Q: The target is a bacterial XRE family transcriptional regulator: MPMFDALIEARVEAGLTQAQVAERMGTKAPAVARLESALVTGKHSPSIATLQKYAAAVGKRVELRFV
The starting binder is a nanobody, numbered sequentially: QVQLQESGGGLVAAGGSLRLSCAASGNTFNIRKMGWYRQAPGKERELVASIYNDGDTQYADSVKGRFTISRDNAKNTVYLAMASLKPEDTAVYYCAALARNPYFGRGGPDPFELYWGQGTQVTVSS

Predicted starting complex, target first:
């Protein structure tokens, strides 16, 4: 899951906690923790909208390409 | 759990070169990426260059073509070769290592951990 790991890496590199990201997303810290677990483990796929909200919260943008 | 030891900073004339080194020790198995950040007085810390375990690299636009990041996996050491140095490159340079948290899912919610060196001063005189 290199793309998904890169989003979490961006949060960590920006010095943001899961709680700070949650505030930016309009949710709670446990929801961000579950989201990051899903991103790392691959057990559940988040919606594109959720990925875009997370990316914006960490200063990134998700672009989708169909090849 | 990861210690980072930087070396190679100093004073250099504009147009000169320096090579920074950062050796990682401790629990290095989980390191996925290492890199260099810098912070000039009154400015925010910025990424300079990073390198993944697989060799993929990233560079800030301001250093492309002048700086090269490389690594020696056997020594857990990354290098930043800095050429054509400018006064604007003056900053404290920090080594950073991004590691997968081995206890993620076993009591810790954070998948990654970021480790920092103590910083080394690079000063480029006019």
């Amino acid at each position: 899951m290199p793309m998904f790991d890169a989003l979490i890496e961006a949060r960590v590199e920006a010095g943001l906690t899961q709680a700070q990201v949650a505030e930016r997303m309009g949710t709670k810290a446990p929801a961000v923790a579950r989201l990051e677990s899903a991103l790392v483990t691959g057990k559940h796929s988040p919606s594109i909208a959720t990925l875009q909200k997370y990316a914006a919260a960490v200063g990134k943008r998700v672009e989708l390409r169909f090849v | 759990q990861v210690q980072l030891q930087e070396s190679g900073g100093g004073l250099v004339a504009a147009g000169g070169s320096l090579r920074l080194s950062c050796a990682a020790s401790g629990n290095t198995f989980n390191i996925r990426k290492m890199g260099w950040y810098r912070q000039a007085p009154g400015k925010e810390r910025e990424l300079v260059a990073s390198i993944y375990n697989d060799g993929d690299t990233q560079y800030a636009d301001s250093v492309k073509g002048r700086f090269t990041i490389s690594r020696d996996n056997a020594k857990n050491t990354v290098y930043l070769a800095m050429a054509s140095l400018k006064p604007e490159d003056t900053a404290v340079y920090y080594c950073a290592a991004l590691a997968r948290n081995p206890y993620f899912g076993r009591g810790g919610p954070d998948p990654f951990e970021l480790y920092w060196g103590q910083g080394t001063q690079v000063t480029v005189s006019s």

A: All structures and binding changes here are computed predictions, not laboratory measurements.

Q: The binder's Arg32 forms salt bridges with target Asp5 and Glu9, and its Leu114 rests against target Val12 and Glu13. What does mutating arginine 32 to serine and leucine 114 to glutamine do to binding?

A: It weakens predicted binding, so the starting design remains the current lead. No reliable pose emerges. Losing either the positive charge or the nonpolar contact could be responsible.

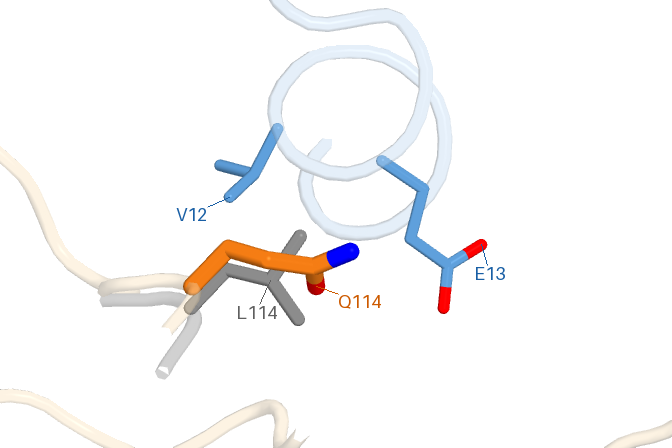
Leucine 114 to glutamine beside Val12 and Glu13, with the old side chain gray, the new one orange and target residues blue. Throughout, dashed lines are the polar contacts of just the one model drawn; some don't hold up in repeat predictions, and the text doesn't count them.

Q: Tyr52, in the binder's CDR2, hydrogen-bonds to target Glu9. Is tyrosine 52 to arginine a neutral change?

A: No, it's predicted to be beneficial, and it joins the lead. Arg52 forms a salt bridge with Glu9, probably suiting that acidic side chain better than an uncharged hydroxyl does.

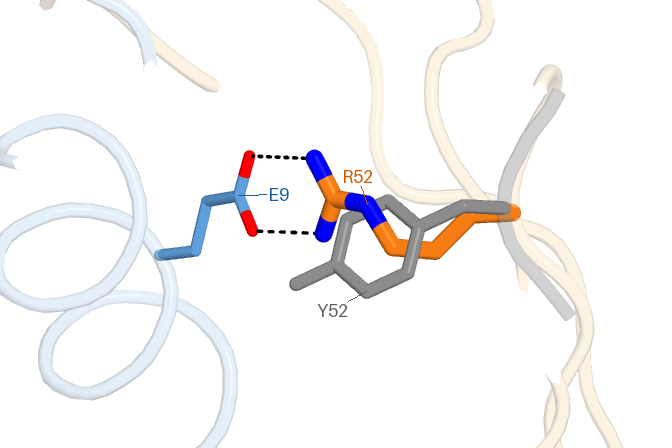
Tyrosine 52 to arginine, with target Glu9.

Q: Leu98, in CDR3, lies against target Glu9 and Val12. How does leucine 98 to alanine alter recognition?

A: Modelled recognition worsens, so Leu98 stays. The binder's placement becomes uncertain, perhaps because alanine is too short to cover Val12.

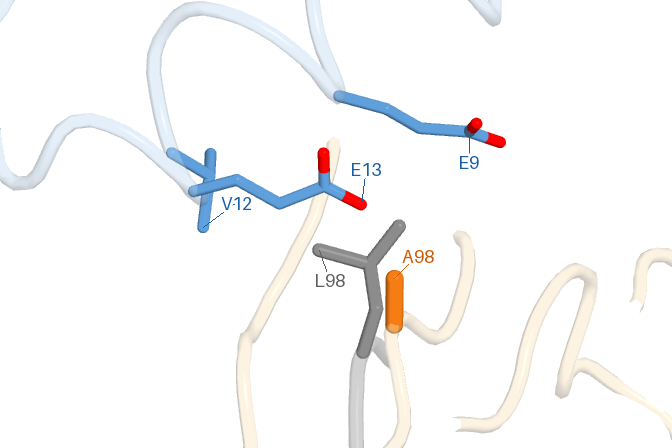
Leucine 98 to alanine, with target Glu9, Val12 and Glu13.

Q: The binder's Arg52 pairs with Glu9, while its Asp110 pairs with target Arg11 near the like-charged Glu36. With arginine 52 to tyrosine and aspartate 110 to glycine, does it hold on as well?

A: No, it's predicted to hold less well, without a dependable pose, and both mutations are dropped. Undoing the earlier gain at 52 could explain this, leaving the cost of Gly110 unknown.

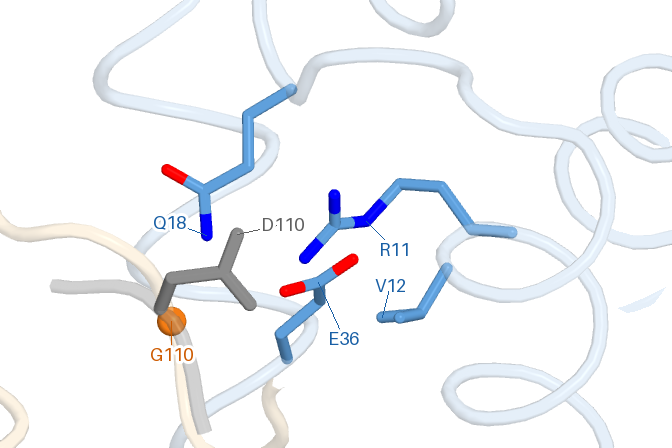
Aspartate 110 to glycine, with target Arg11, Val12, Gln18 and Glu36.

Q: The binder's Phe112 sits against Asp5, Ile8 and Glu9 on a target helix. Can the phenylalanine 112 to proline variant out-bind the current lead?

A: No, it falls far short in the prediction and is discarded. No convincing pose is found. Proline removes the broad aromatic ring and may also distort CDR3.

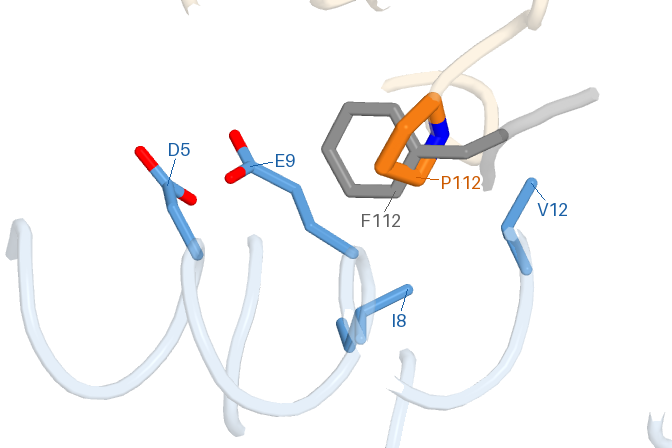
Phenylalanine 112 to proline, with target Asp5, Ile8, Glu9 and Val12.

Q: Back to the binder's Asp110, salt-bridged to Arg11 and close to Glu36. Is aspartate 110 to glutamate bad news for binding?

A: No, good news: predicted binding rises, and Glu110 is kept. Both the bridge and the nearby like charge persist, so the contacts don't explain the gain. The longer side chain may reach Arg11 more comfortably.

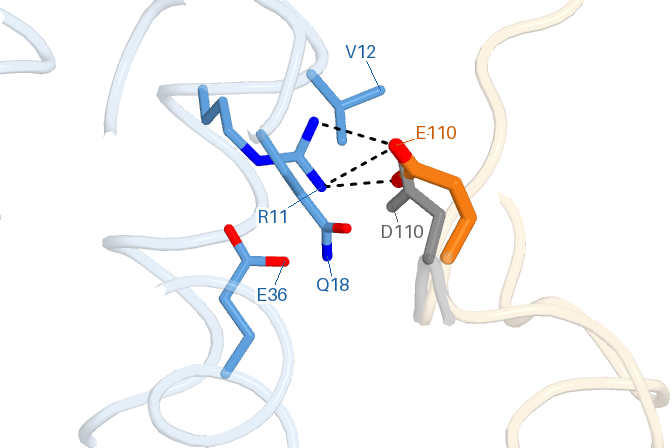
Aspartate 110 to glutamate, with target Arg11, Val12, Gln18 and Glu36.

Q: In the current lead, Lys33 of CDR1 bridges to target Glu13, and Leu98 contacts Glu9 and Val12. What do lysine 33 to tyrosine and leucine 98 to histidine do?

A: They sharply weaken predicted binding, and neither is retained. The pose is unresolved. The pair removes a salt bridge and puts a polar ring at a nonpolar contact, and either could hurt.

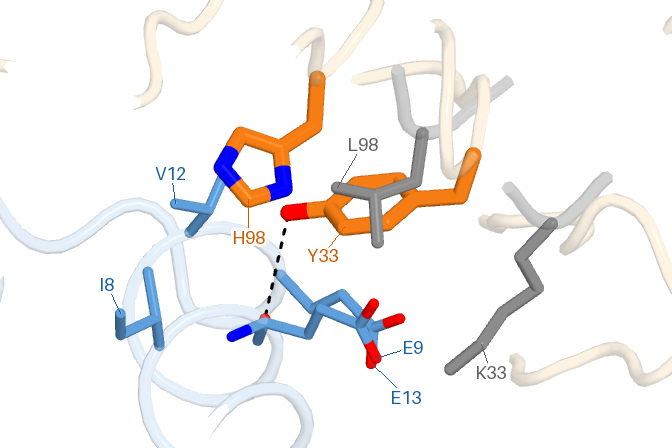
Lysine 33 to tyrosine and leucine 98 to histidine, with target Ile8, Glu9, Val12 and Glu13.

Q: The binder's Pro109 makes a backbone hydrogen bond to target Gln18, and Leu114 now only grazes Val12 and Glu13. Are proline 109 to histidine and leucine 114 to methionine neutral together?

A: No, the prediction improves, and both carry forward. His109 keeps the hydrogen bond and adds contact with target Ala33, while flexible Met114 settles against Glu13. Either added contact might account for the gain.

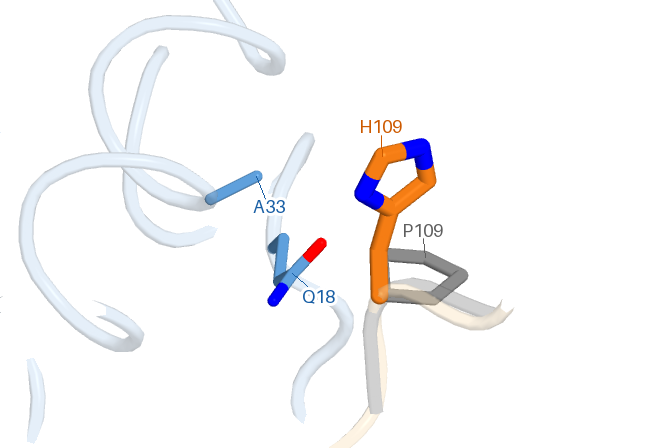
Proline 109 to histidine, with target Gln18 and Ala33.

Q: The binder's Gly108 has no lasting target contact, while His109 touches Gln18 and Ala33. How do glycine 108 to asparagine and histidine 109 to proline alter recognition?

A: Predicted recognition is about the same, so the lead stands. Asn108 finds no steady partner, and Pro109 loses Ala33 but keeps the Gln18 bond, hinting that Ala33 contributes little.

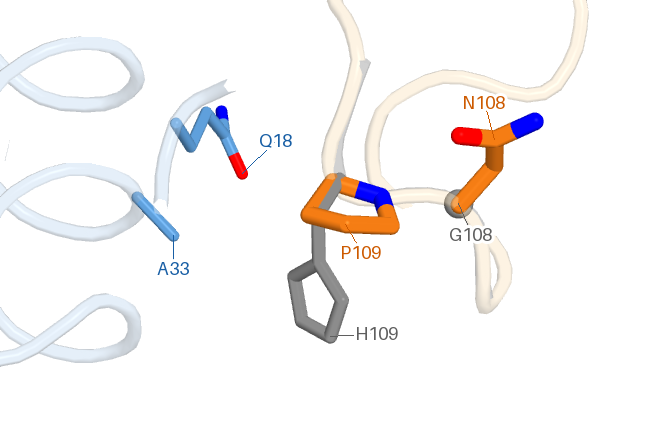
Histidine 109 to proline and glycine 108 to asparagine, with target Gln18 and Ala33.

Q: The binder's Lys33 and Met114 both meet Glu13, by salt bridge and packing respectively. With lysine 33 to isoleucine and methionine 114 to glycine, does it still hold on as well?

A: No, its predicted hold is far weaker, so both residues stay. No trustworthy pose remains. Stripping Glu13 of both partners is a plausible cause, though their shares can't be separated.

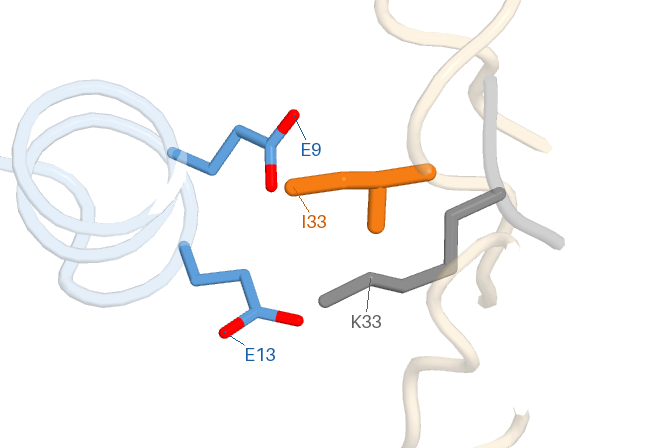
Lysine 33 to isoleucine, with target Glu9 and Glu13.

Q: The binder's Phe112 still covers Asp5, Ile8 and Glu9. Can phenylalanine 112 to isoleucine beat the current lead?

A: No, it's predicted to trail by a wide margin and is set aside. Ile112 contacts Ile8, Glu9 and Val12 but loses Asp5, and His109 loses Ala33. Being hydrophobic seems insufficient without the ring's size and flat shape.

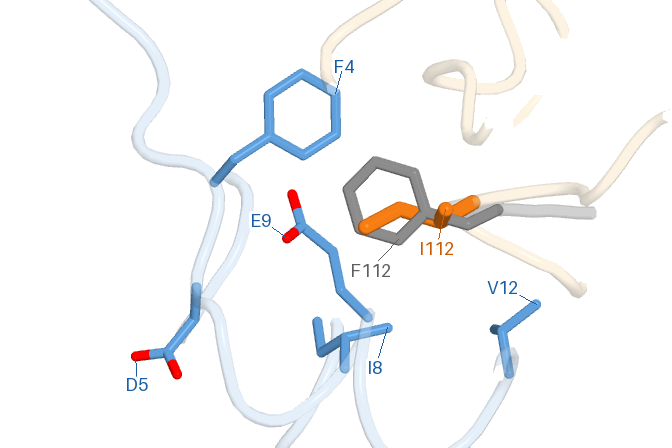
Phenylalanine 112 to isoleucine, with target Phe4, Asp5, Ile8, Glu9 and Val12.

Q: The binder's Arg52 bridges to Glu9, and its Phe104 leans on target Ser37 and Val40. Are arginine 52 to tryptophan and phenylalanine 104 to glutamate bad news?

A: Yes, predicted binding suffers badly, and the lead is unchanged. No clear pose appears. Tryptophan cannot form the salt bridge, and glutamate likely suits nonpolar Val40 poorly, but neither is tested alone.

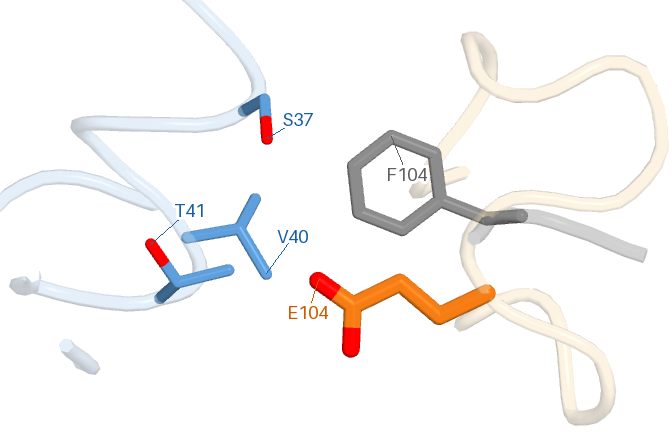
Phenylalanine 104 to glutamate, with target Ser37, Val40 and Thr41.

Q: The binder's Gly108 lacks a steady contact, and its Glu113 just brushes target Val12. What do glycine 108 to asparagine and glutamate 113 to valine do?

A: They strengthen predicted binding, and both enter the lead. The contacts offer no explanation, since Asn108 stays unpartnered and Val113 only skims Val12. Removing a negative charge near an acidic helix may help, though that effect isn't isolated.

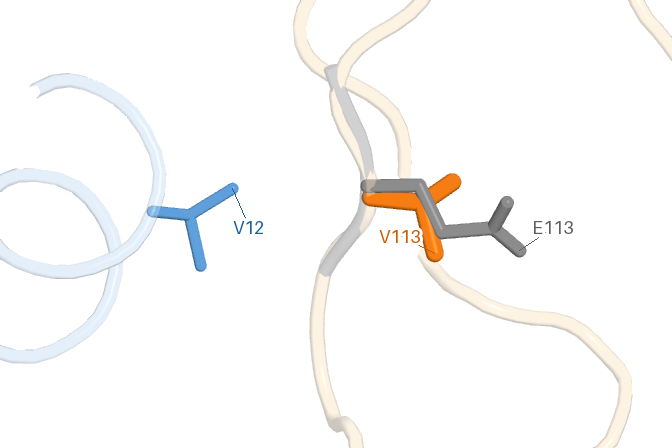
Glutamate 113 to valine, with target Val12.

Q: The binder's His109 still bonds to Gln18 and touches Ala33. Is histidine 109 to proline neutral on its own?

A: Yes, essentially neutral in the prediction, and His109 stays. Proline again keeps the backbone bond and loses Ala33. This suggests that Met114 supplied the earlier joint gain, although the surrounding sequence has since changed.

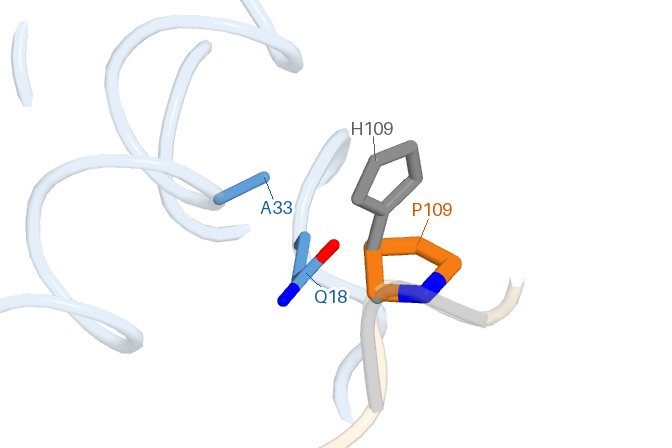
Histidine 109 to proline, with target Gln18 and Ala33.

Q: With the binder's Phe112 lying across Asp5, Ile8 and Glu9, how does phenylalanine 112 to serine alter recognition?

A: Predicted recognition worsens greatly, so Phe112 remains. Ser112 makes only glancing contact with Ile8 and Val12. Like proline and isoleucine, it probably cannot fill the space the ring occupies.

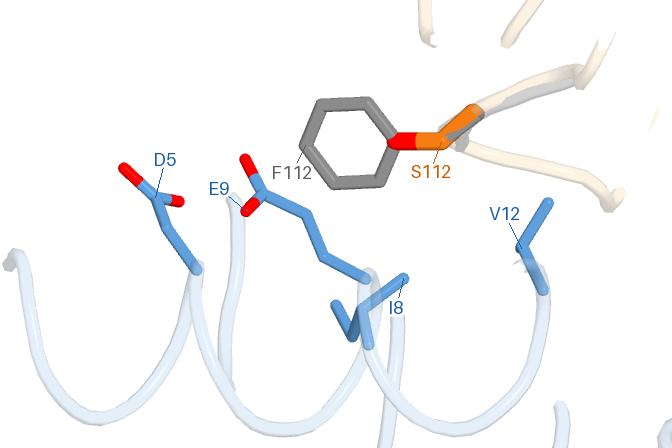
Phenylalanine 112 to serine, with target Asp5, Ile8, Glu9 and Val12.

Q: Asp56, in the binder's CDR2, makes no consistent target contact. Does the aspartate 56 to serine variant hold on as well?

A: Yes, about as well in the prediction, and it isn't adopted. Ser56 also lacks a partner, so this position probably lies too far away to matter much.

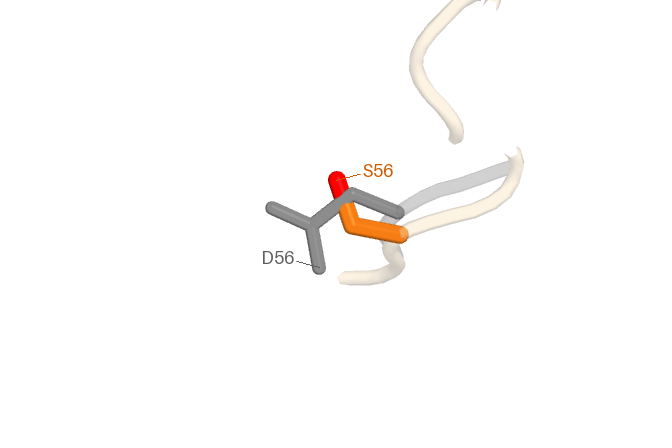
Aspartate 56 to serine, with no target residue close enough to draw.

Q: Which design is best overall?

A: The one carrying Arg52, Asn108, His109, Glu110, Val113 and Met114. Its predicted binding is far better than the start's, with moderate confidence in the interface.
Its sequence is: QVQLQESGGGLVAAGGSLRLSCAASGNTFNIRKMGWYRQAPGKERELVASIRNDGDTQYADSVKGRFTISRDNAKNTVYLAMASLKPEDTAVYYCAALARNPYFGRGNHEPFVMYWGQGTQVTVSS

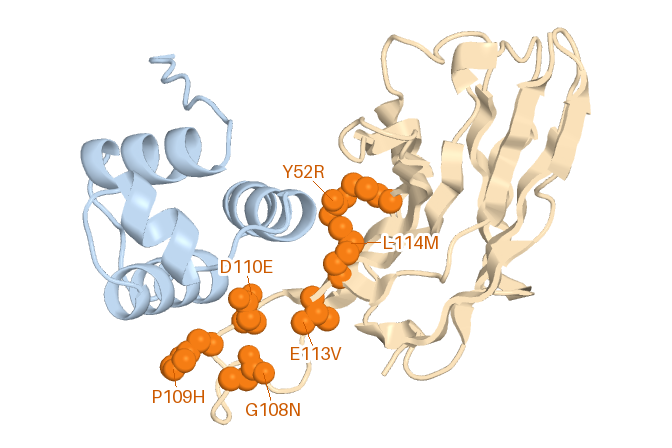
The final complex, with the target pale blue, the binder pale orange and the side chains that differ from the start as orange spheres.

Q: What does this target want from a binder?

A: The predictions favor positive side chains along its acidic helix, with binder Arg32 facing Asp5, Arg52 facing Glu9 and Lys33 facing Glu13. Only Arg52 is supported by a single mutation. Target Arg11 takes an acidic partner at 110, preferably glutamate over aspartate.

They also favor bulky nonpolar packing, most clearly Phe112 over Asp5, Ile8 and Glu9, and Leu98 against Glu9 and Val12. Binder Phe104 and Pro111 at Val40, and Met114 at Glu13, look worth keeping on less direct evidence. Position 109 bonds to Gln18 through its backbone and accepts histidine or proline.

The changes to avoid are replacing the ring at 112, shrinking Leu98 and, more tentatively, removing the salt-bridging charges.